Mutating a nanobody against AAEL007754-PA

The target is AAEL007754-PA, from Aedini mosquitoes.

Target sequence: MPPSIFNFLLPLTLLGHAHLMGIADVSFQRIEQTTGFDILNSSLRITKFNRTSAVLNGTIDILVDLDNDFTFQIKSAYSRLGNNQFNEYPYKIAEQAMCWALNDTFSEHQELFEGTTNFPQVGRDGLCPFPAGHYWFKHFIFKPETMPQMIPEGYWRLTFLIVEKGGRTASLLMYMRISKESYW

Starting nanobody, numbered sequentially rather than by an antibody scheme: EVQLVESGGGLVQPGGSLRLSCAASGFPFRLKLMSWVRQAPGKGLEWVADIEPDGSITYYVDSVKGRFTISRDNAKKSLYLQMNSLRAEDTAVYYCARTLPSFGGGRILIHRGQGTLVTVSS

Here is the predicted structure of the unmutated complex.
Amino acid sequence: MPPSIFNFLLPLTLLGHAHLMGIADVSFQRIEQTTGFDILNSSLRITKFNRTSAVLNGTIDILVDLDNDFTFQIKSAYSRLGNNQFNEYPYKIAEQAMCWALNDTFSEHQELFEGTTNFPQVGRDGLCPFPAGHYWFKHFIFKPETMPQMIPEGYWRLTFLIVEKGGRTASLLMYMRISKESYW
Amino acid sequence: EVQLVESGGGLVQPGGSLRLSCAASGFPFRLKLMSWVRQAPGKGLEWVADIEPDGSITYYVDSVKGRFTISRDNAKKSLYLQMNSLRAEDTAVYYCARTLPSFGGGRILIHRGQGTLVTVSS
Repeated sequence: MPPSIFNFLLPLTLLGHAHLMGIADVSFQRIEQTTGFDILNSSLRITKFNRTSAVLNGTIDILVDLDNDFTFQIKSAYSRLGNNQFNEYPYKIAEQAMCWALNDTFSEHQELFEGTTNFPQVGRDGLCPFPAGHYWFKHFIFKPETMPQMIPEGYWRLTFLIVEKGGRTASLLMYMRISKESYW
Repeated sequence: EVQLVESGGGLVQPGGSLRLSCAASGFPFRLKLMSWVRQAPGKGLEWVADIEPDGSITYYVDSVKGRFTISRDNAKKSLYLQMNSLRAEDTAVYYCARTLPSFGGGRILIHRGQGTLVTVSS
């Protein structure tokens, strides 16, 4: 799909009545790091919180300062039935230089992480680089309001990708199930 | 409080030029990607151009490439759109905007100004 079509999907500030009625329920399944152990080292895990909820817990070591020599992006793949065949899906966060992603996108959503991580907060003067360090997550959940309202139910694989201009990459895969409450 | 105030719109003949300006305040402008979006009569919002925080990278919708130039001055907290070779289909209200990437595709409009009207007609 051409990017210009997606650039004009209904922003909430312009169409107060166009909100979808359904609420997506996100269930984390697992997370794994596949590359980039010289950039970061993840011990993040998914643990059950109750019958219907799973949360992200664990630690991540960022081994180098992440400045604009690194880019950040999120890719997605979808499987309706959760079989071994995930197909690339057009939902994504397009590649951005790291500090631009921090100071623009992350800063607008950083309160969603409050109390669940020790990631530094982005203030009015910005944050660059993201400092190397030891970071933890405790009971983090992916809030439903951050998902596209028309997201299909089924199984999703998100790829969080960090790319250094010098060629090093780090990749985390997060597997999750999206379901919507049935109303009969 | 976030304010975005557009200026420089008006009536212009086809083939003419116009320069739009936007004065920004109430947020760390130098850290934010900025956009121009427009709404033509009878149409929805159309994204026109983006510029990265340091001005190094710009993006344009295909219909304006080569004719429009987005620029910014972070010291003055100002965003600009130079519009050349204007056509009747460029007639719209133009908005200075902050947008964010959306996982579902496209961008979410976070803030915009009141807009400035550009009319291209004989």

All structures and outcomes here are computed predictions, untested by experiment.

Once I57S is introduced in the first step, the predicted interaction with the target weakens sharply. The binder's Ile57, in CDR2, has no consistent contact with the target, yet with a small polar serine there the complex cannot be placed with confidence. The contacts do not explain this loss. The starting design remains the incumbent, the best so far and the base for the next mutation.

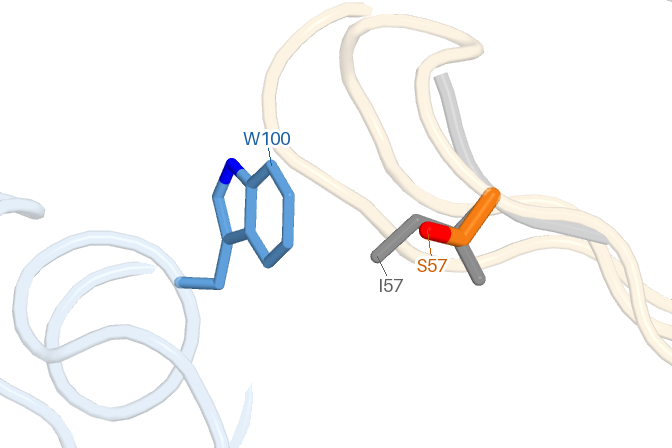
I57S overlaid on the earlier pose, with the old side chain in gray, the new one in orange and target Trp100 in blue. Each close-up shows one of several predicted models, with close polar atoms joined by dashes; the description keeps to bonds found in a majority of the models.

With G105L, modelled binding deteriorates versus the incumbent. Gly105, in the binder's CDR3, makes no regular target contact, and the leucine variant has no reliable pose. The loop may need glycine's flexibility or small size.

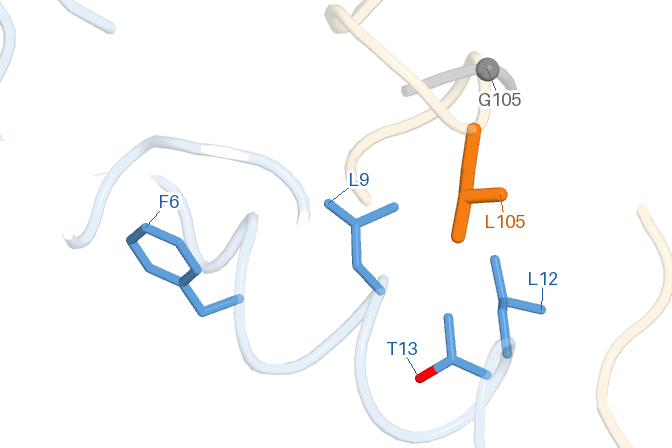
G105L with target Phe6, Leu9, Leu12 and Thr13.

K32N on the binder sends predicted binding far down. Lys32, in CDR1, rests against the target's Asp104, hydrogen bonds to its Ser107 and the backbone of its Asn103, and forms a salt bridge with its Glu108. Asparagine is shorter and uncharged, so it probably cannot span this acidic patch, and no convincing complex emerges.

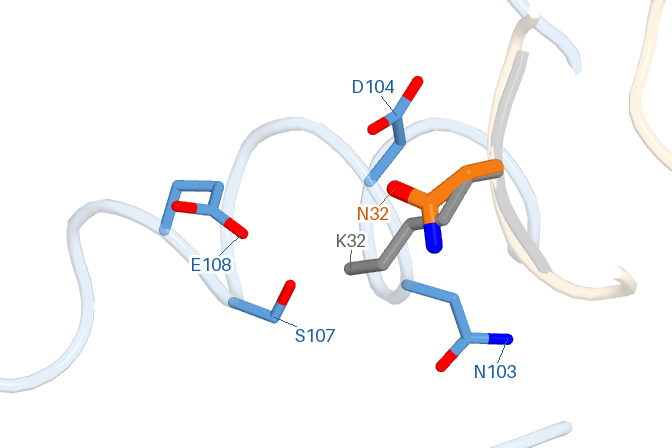
K32N overlaid on the earlier pose, with target Asn103, Asp104, Ser107 and Glu108.

In mutant K32I, expected binding is diminished, though less severely. Isoleucine has no amino group to make the polar contacts of the binder's Lys32, and its placement is uncertain. Since both a polar and a nonpolar replacement lose, lysine's reach and charged tip seem to be what matter.

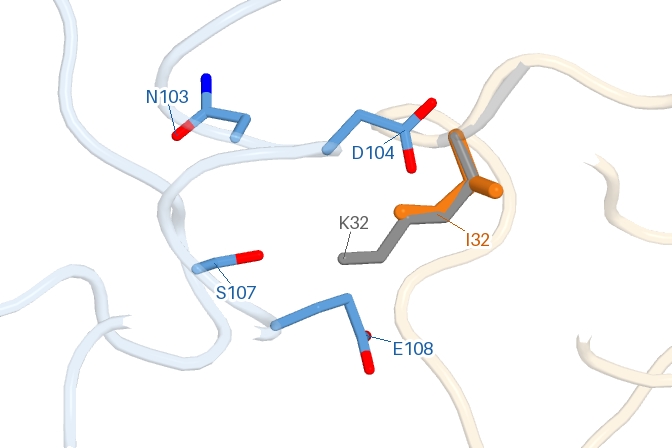
K32I overlaid on the earlier pose, with target Asn103, Asp104, Ser107 and Glu108.

I'd call F27Q a heavy loser for predicted binding. The binder's Phe27 has no lasting contact with the target, but glutamine here leaves the docking unresolved. An aromatic ring at this position often tucks into the nanobody and supports CDR1, so the damage may be indirect.

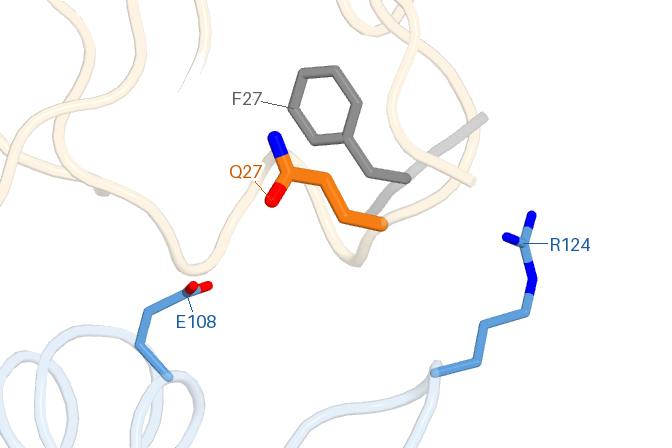
F27Q with target Glu108 and Arg124.

Once G26V is introduced, the modelled interaction weakens. Gly26, also in the binder's CDR1, does not consistently touch the target, and the variant has no trustworthy pose. Glycine allows backbone angles that branched valine resists, which could matter at the start of a loop.

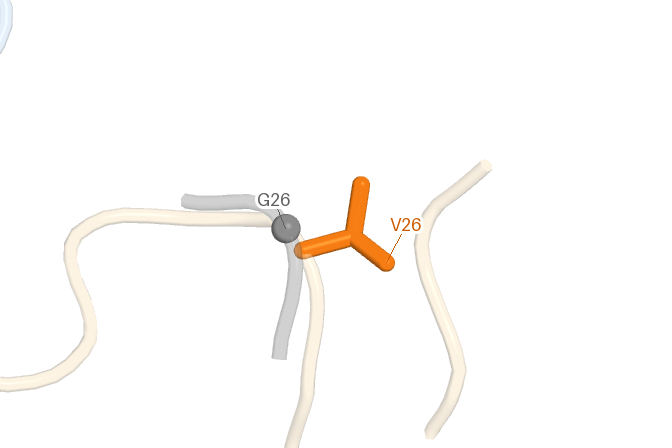
G26V, with no target residue close enough to be drawn.

With L31D, predicted binding deteriorates badly. Leu31 of the binder's CDR1 lies against target Asn103, whereas the aspartate variant cannot be positioned reliably. Giving up that packing while adding negative charge near an acidic helix is a plausible cause.

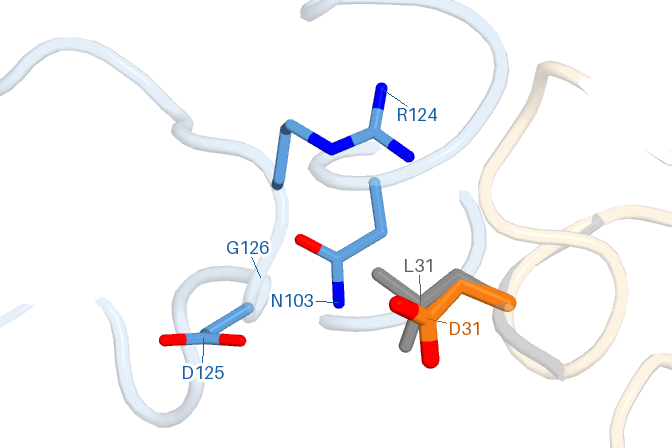
L31D overlaid on the earlier pose, with target Asn103, Arg124, Asp125 and Gly126.

I57T on the binder takes computed binding far below the incumbent's, again with no dependable pose. Threonine keeps the branched shape of Ile57 but, like serine, is smaller and polar. With no steady target contact to lose, both results suggest that CDR2 needs hydrophobic bulk here for its own structure.

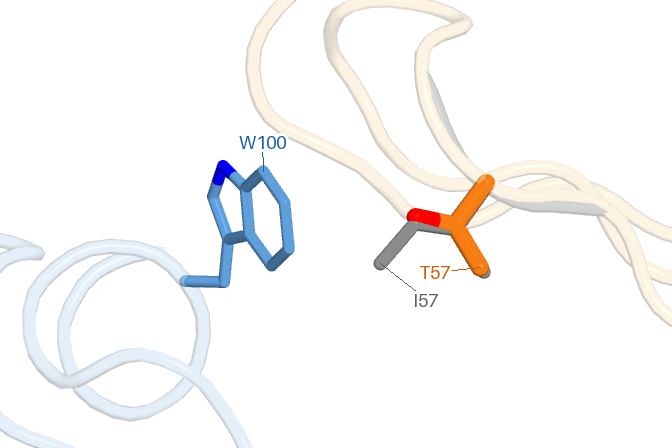
I57T overlaid on the earlier pose, with target Trp100.

In mutant P28A, predicted binding is greatly diminished. Pro28, in the binder's CDR1, only grazes target Arg124, yet alanine leaves the complex in doubt. So light a contact hardly accounts for the drop, and proline's stiffening of the loop may be the larger loss.

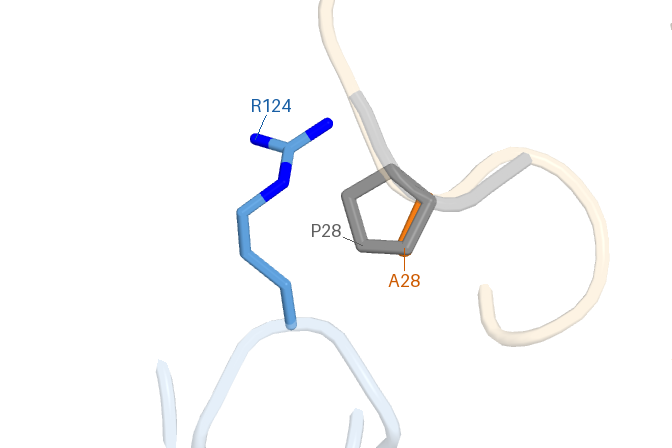
P28A overlaid on the earlier pose, with target Arg124.

I'd call R98Y a loser by a wide margin for modelled binding. Arg98, in the binder's CDR3, forms salt bridges with the target's Asp104 and Glu108. A neutral tyrosine ring cannot replace that charge pairing, which probably explains why the variant finds no credible fit.

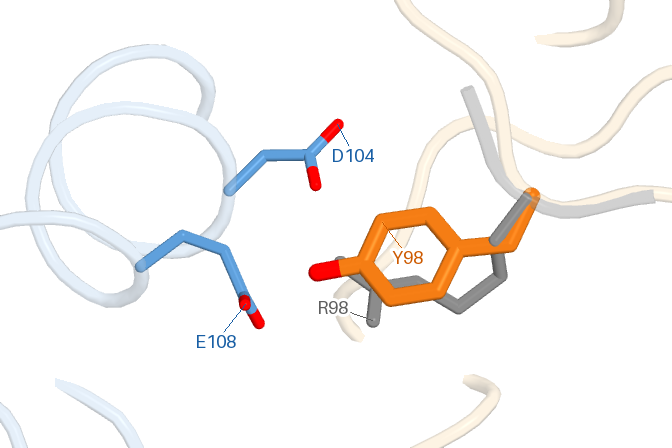
R98Y overlaid on the earlier pose, with target Asp104 and Glu108.

Once I108R is introduced, the interaction is expected to weaken. The binder's Ile108, in CDR3, just brushes target Pro11. The long, positive arginine gives no reliable pose, so the contacts cannot say whether size or charge is responsible.

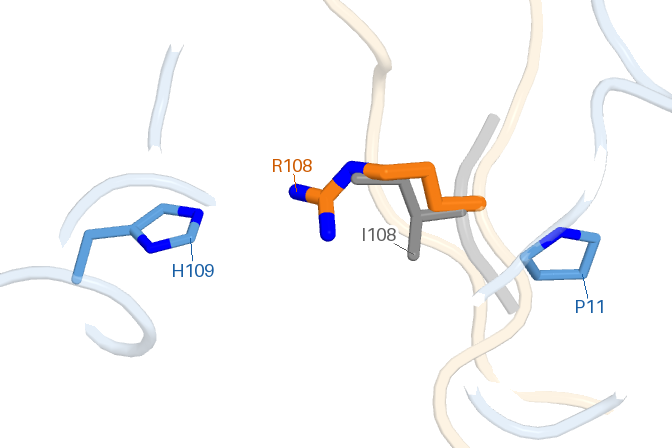
I108R overlaid on the earlier pose, with target Pro11 and His109.

With F103Y, computed binding deteriorates steeply. The binder's Phe103, in CDR3, nestles among the target's Ser76, Tyr91, Lys92, Ile93, Pro148 and Leu158, and shares a backbone-to-backbone hydrogen bond with that lysine. Tyrosine adds only a hydroxyl, yet the docking becomes uncertain. The largely hydrophobic pocket may offer that group neither room nor a partner. The starting design is still the incumbent.

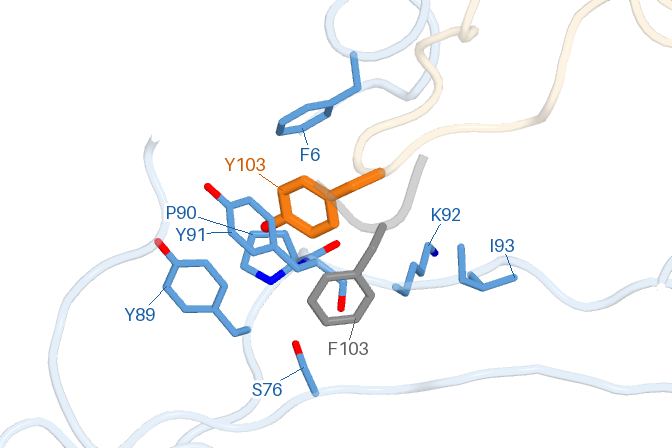
F103Y overlaid on the earlier pose, with target residues including Ser76, Tyr91, Lys92 and Ile93.

L33H on the binder brings predicted binding up. Leu33, in CDR1, hydrogen bonds to target Asp104 only through its backbone. Histidine keeps that bond, adds one from its side chain to the same aspartate, and leans on target Trp100. The pose shifts, and binder Lys32 loses its salt bridge to target Glu108. A ring that can donate a hydrogen bond apparently suits this spot well enough to offset that cost. L33H is carried forward.

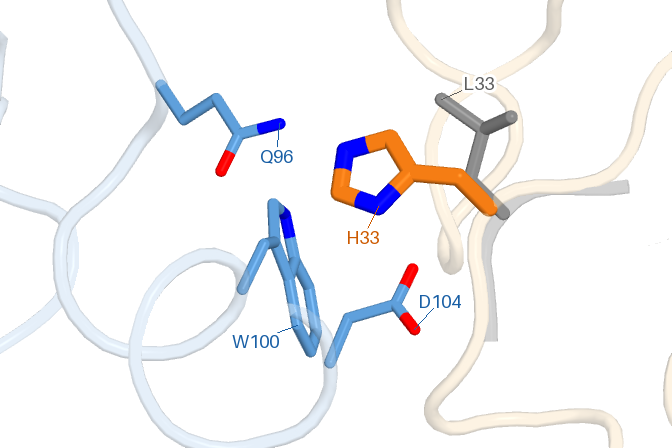
L33H with target Gln96, Trp100 and Asp104.

In mutant I108E, modelled binding is enhanced. The binder's Ile108 has no persistent target contact in the new incumbent, while glutamate hydrogen bonds to target His109. Meanwhile binder Lys32 gives up its bond to target Ser107. A carboxylate is a natural partner for histidine, which may explain why it helps where arginine does not, although arginine was tried before the pose shifted. The incumbent becomes L33H/I108E.

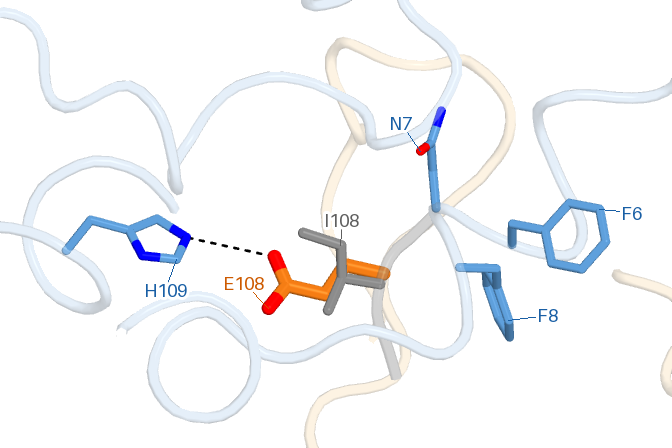
I108E with target Phe6, Asn7, Phe8 and His109.

I'd call L100I neutral for predicted binding. At this position in the binder's CDR3, leucine and isoleucine both sit against the target's Asp104, Thr105 and Glu108, so either shape seems to serve. The pose moves, with binder Lys32 regaining its bond to target Ser107 and binder His33 settling against target Asp104, but there is no clear net gain. The incumbent keeps Leu100.

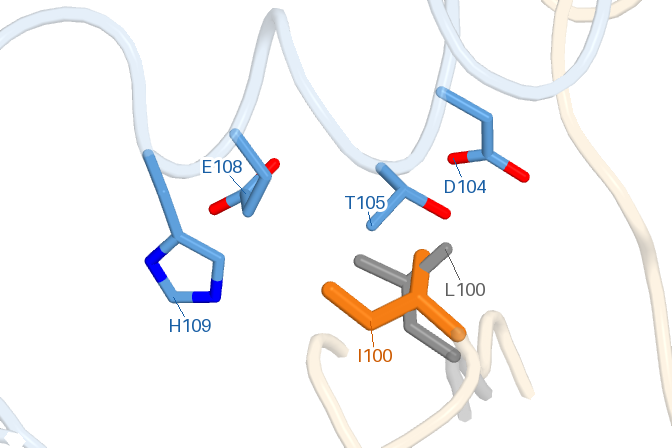
L100I with target Asp104, Thr105, Glu108 and His109.

Once R98K is introduced, the computed interaction weakens. The binder's Arg98 pairs with both target Asp104 and Glu108, but lysine packs and pairs only with the latter. The pose also shifts, breaking the bond from binder Glu108 to target His109 and parting binder Ile110 from target Glu108. Taken with R98Y, this suggests that the position needs both positive charge and arginine's broad, forked tip. Arg98 stays.

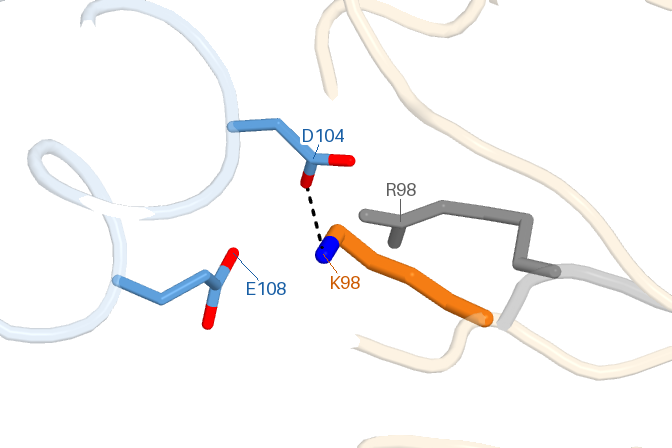
R98K with target Asp104 and Glu108.

With E52T, predicted binding improves over the incumbent. Glutamate and threonine both rest on target Trp100 from the binder's CDR2. Elsewhere, binder His33 loses touch with that tryptophan, as does binder Pro101 with target Gln96, so the contacts alone do not explain the gain. A compact, neutral side chain may be more comfortable beside an aromatic ring on an acidic helix. This step is kept.

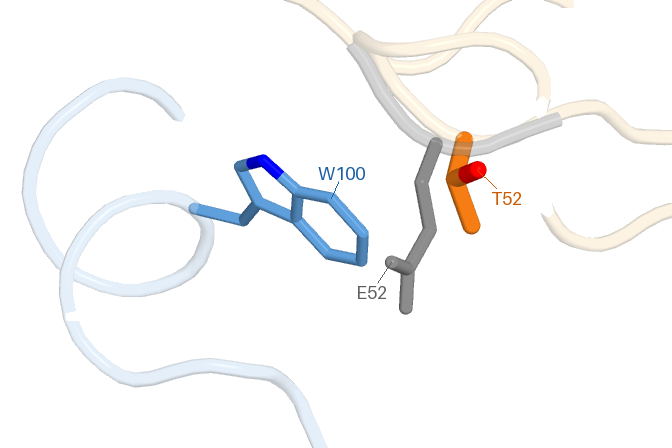
E52T with target Trp100.

The best design overall is L33H/E52T/I108E. It is predicted to bind far better than the start, with moderate confidence in its modelled interface.

Final sequence: EVQLVESGGGLVQPGGSLRLSCAASGFPFRLKHMSWVRQAPGKGLEWVADITPDGSITYYVDSVKGRFTISRDNAKKSLYLQMNSLRAEDTAVYYCARTLPSFGGGRELIHRGQGTLVTVSS

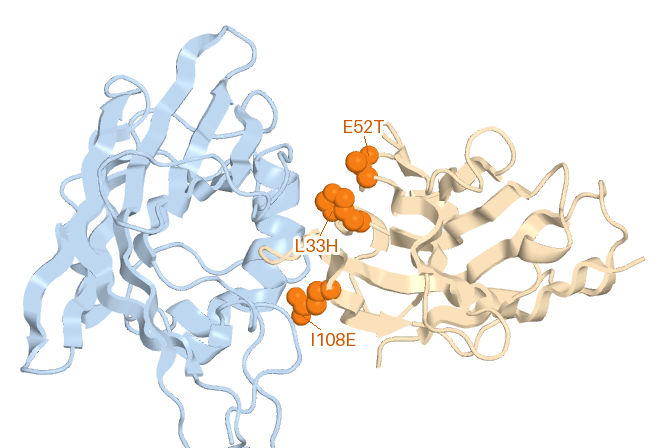
The whole final complex, with the target in pale blue, the binder in pale orange and side chains that differ from the start as orange spheres.

The predictions favor a binder that grips the target's acidic helical surface, from Trp100 to Glu108, while filling the pocket around its Tyr91 and Ile93. On the binder, that means phenylalanine at 103 for the pocket, arginine at 98 to bridge target Asp104 and Glu108, and histidine at 33 to hydrogen bond to target Asp104. Binder Lys32 still reaches the target's Asn103 backbone and Asp104, although its other starting contacts appear dispensable.

Around these, the predictions favor leucine at binder position 31, leucine or isoleucine at 100, and threonine at 52, which joins binder Pro53 and Asp54 against target Trp100. Glutamate is preferred at binder position 108, though its bond to target His109 is not among the final design's consistent contacts.

They argue against a hydroxyl on the binder's Phe103, substitutes for its Arg98 or Lys32, an acid at position 31 and arginine at 108. They also favor leaving binder Gly26, Phe27, Pro28, Ile57 and Gly105 alone: these touch the target little or not at all in the starting design, yet every replacement tried lowers predicted binding, perhaps because they shape the loops that make the contacts.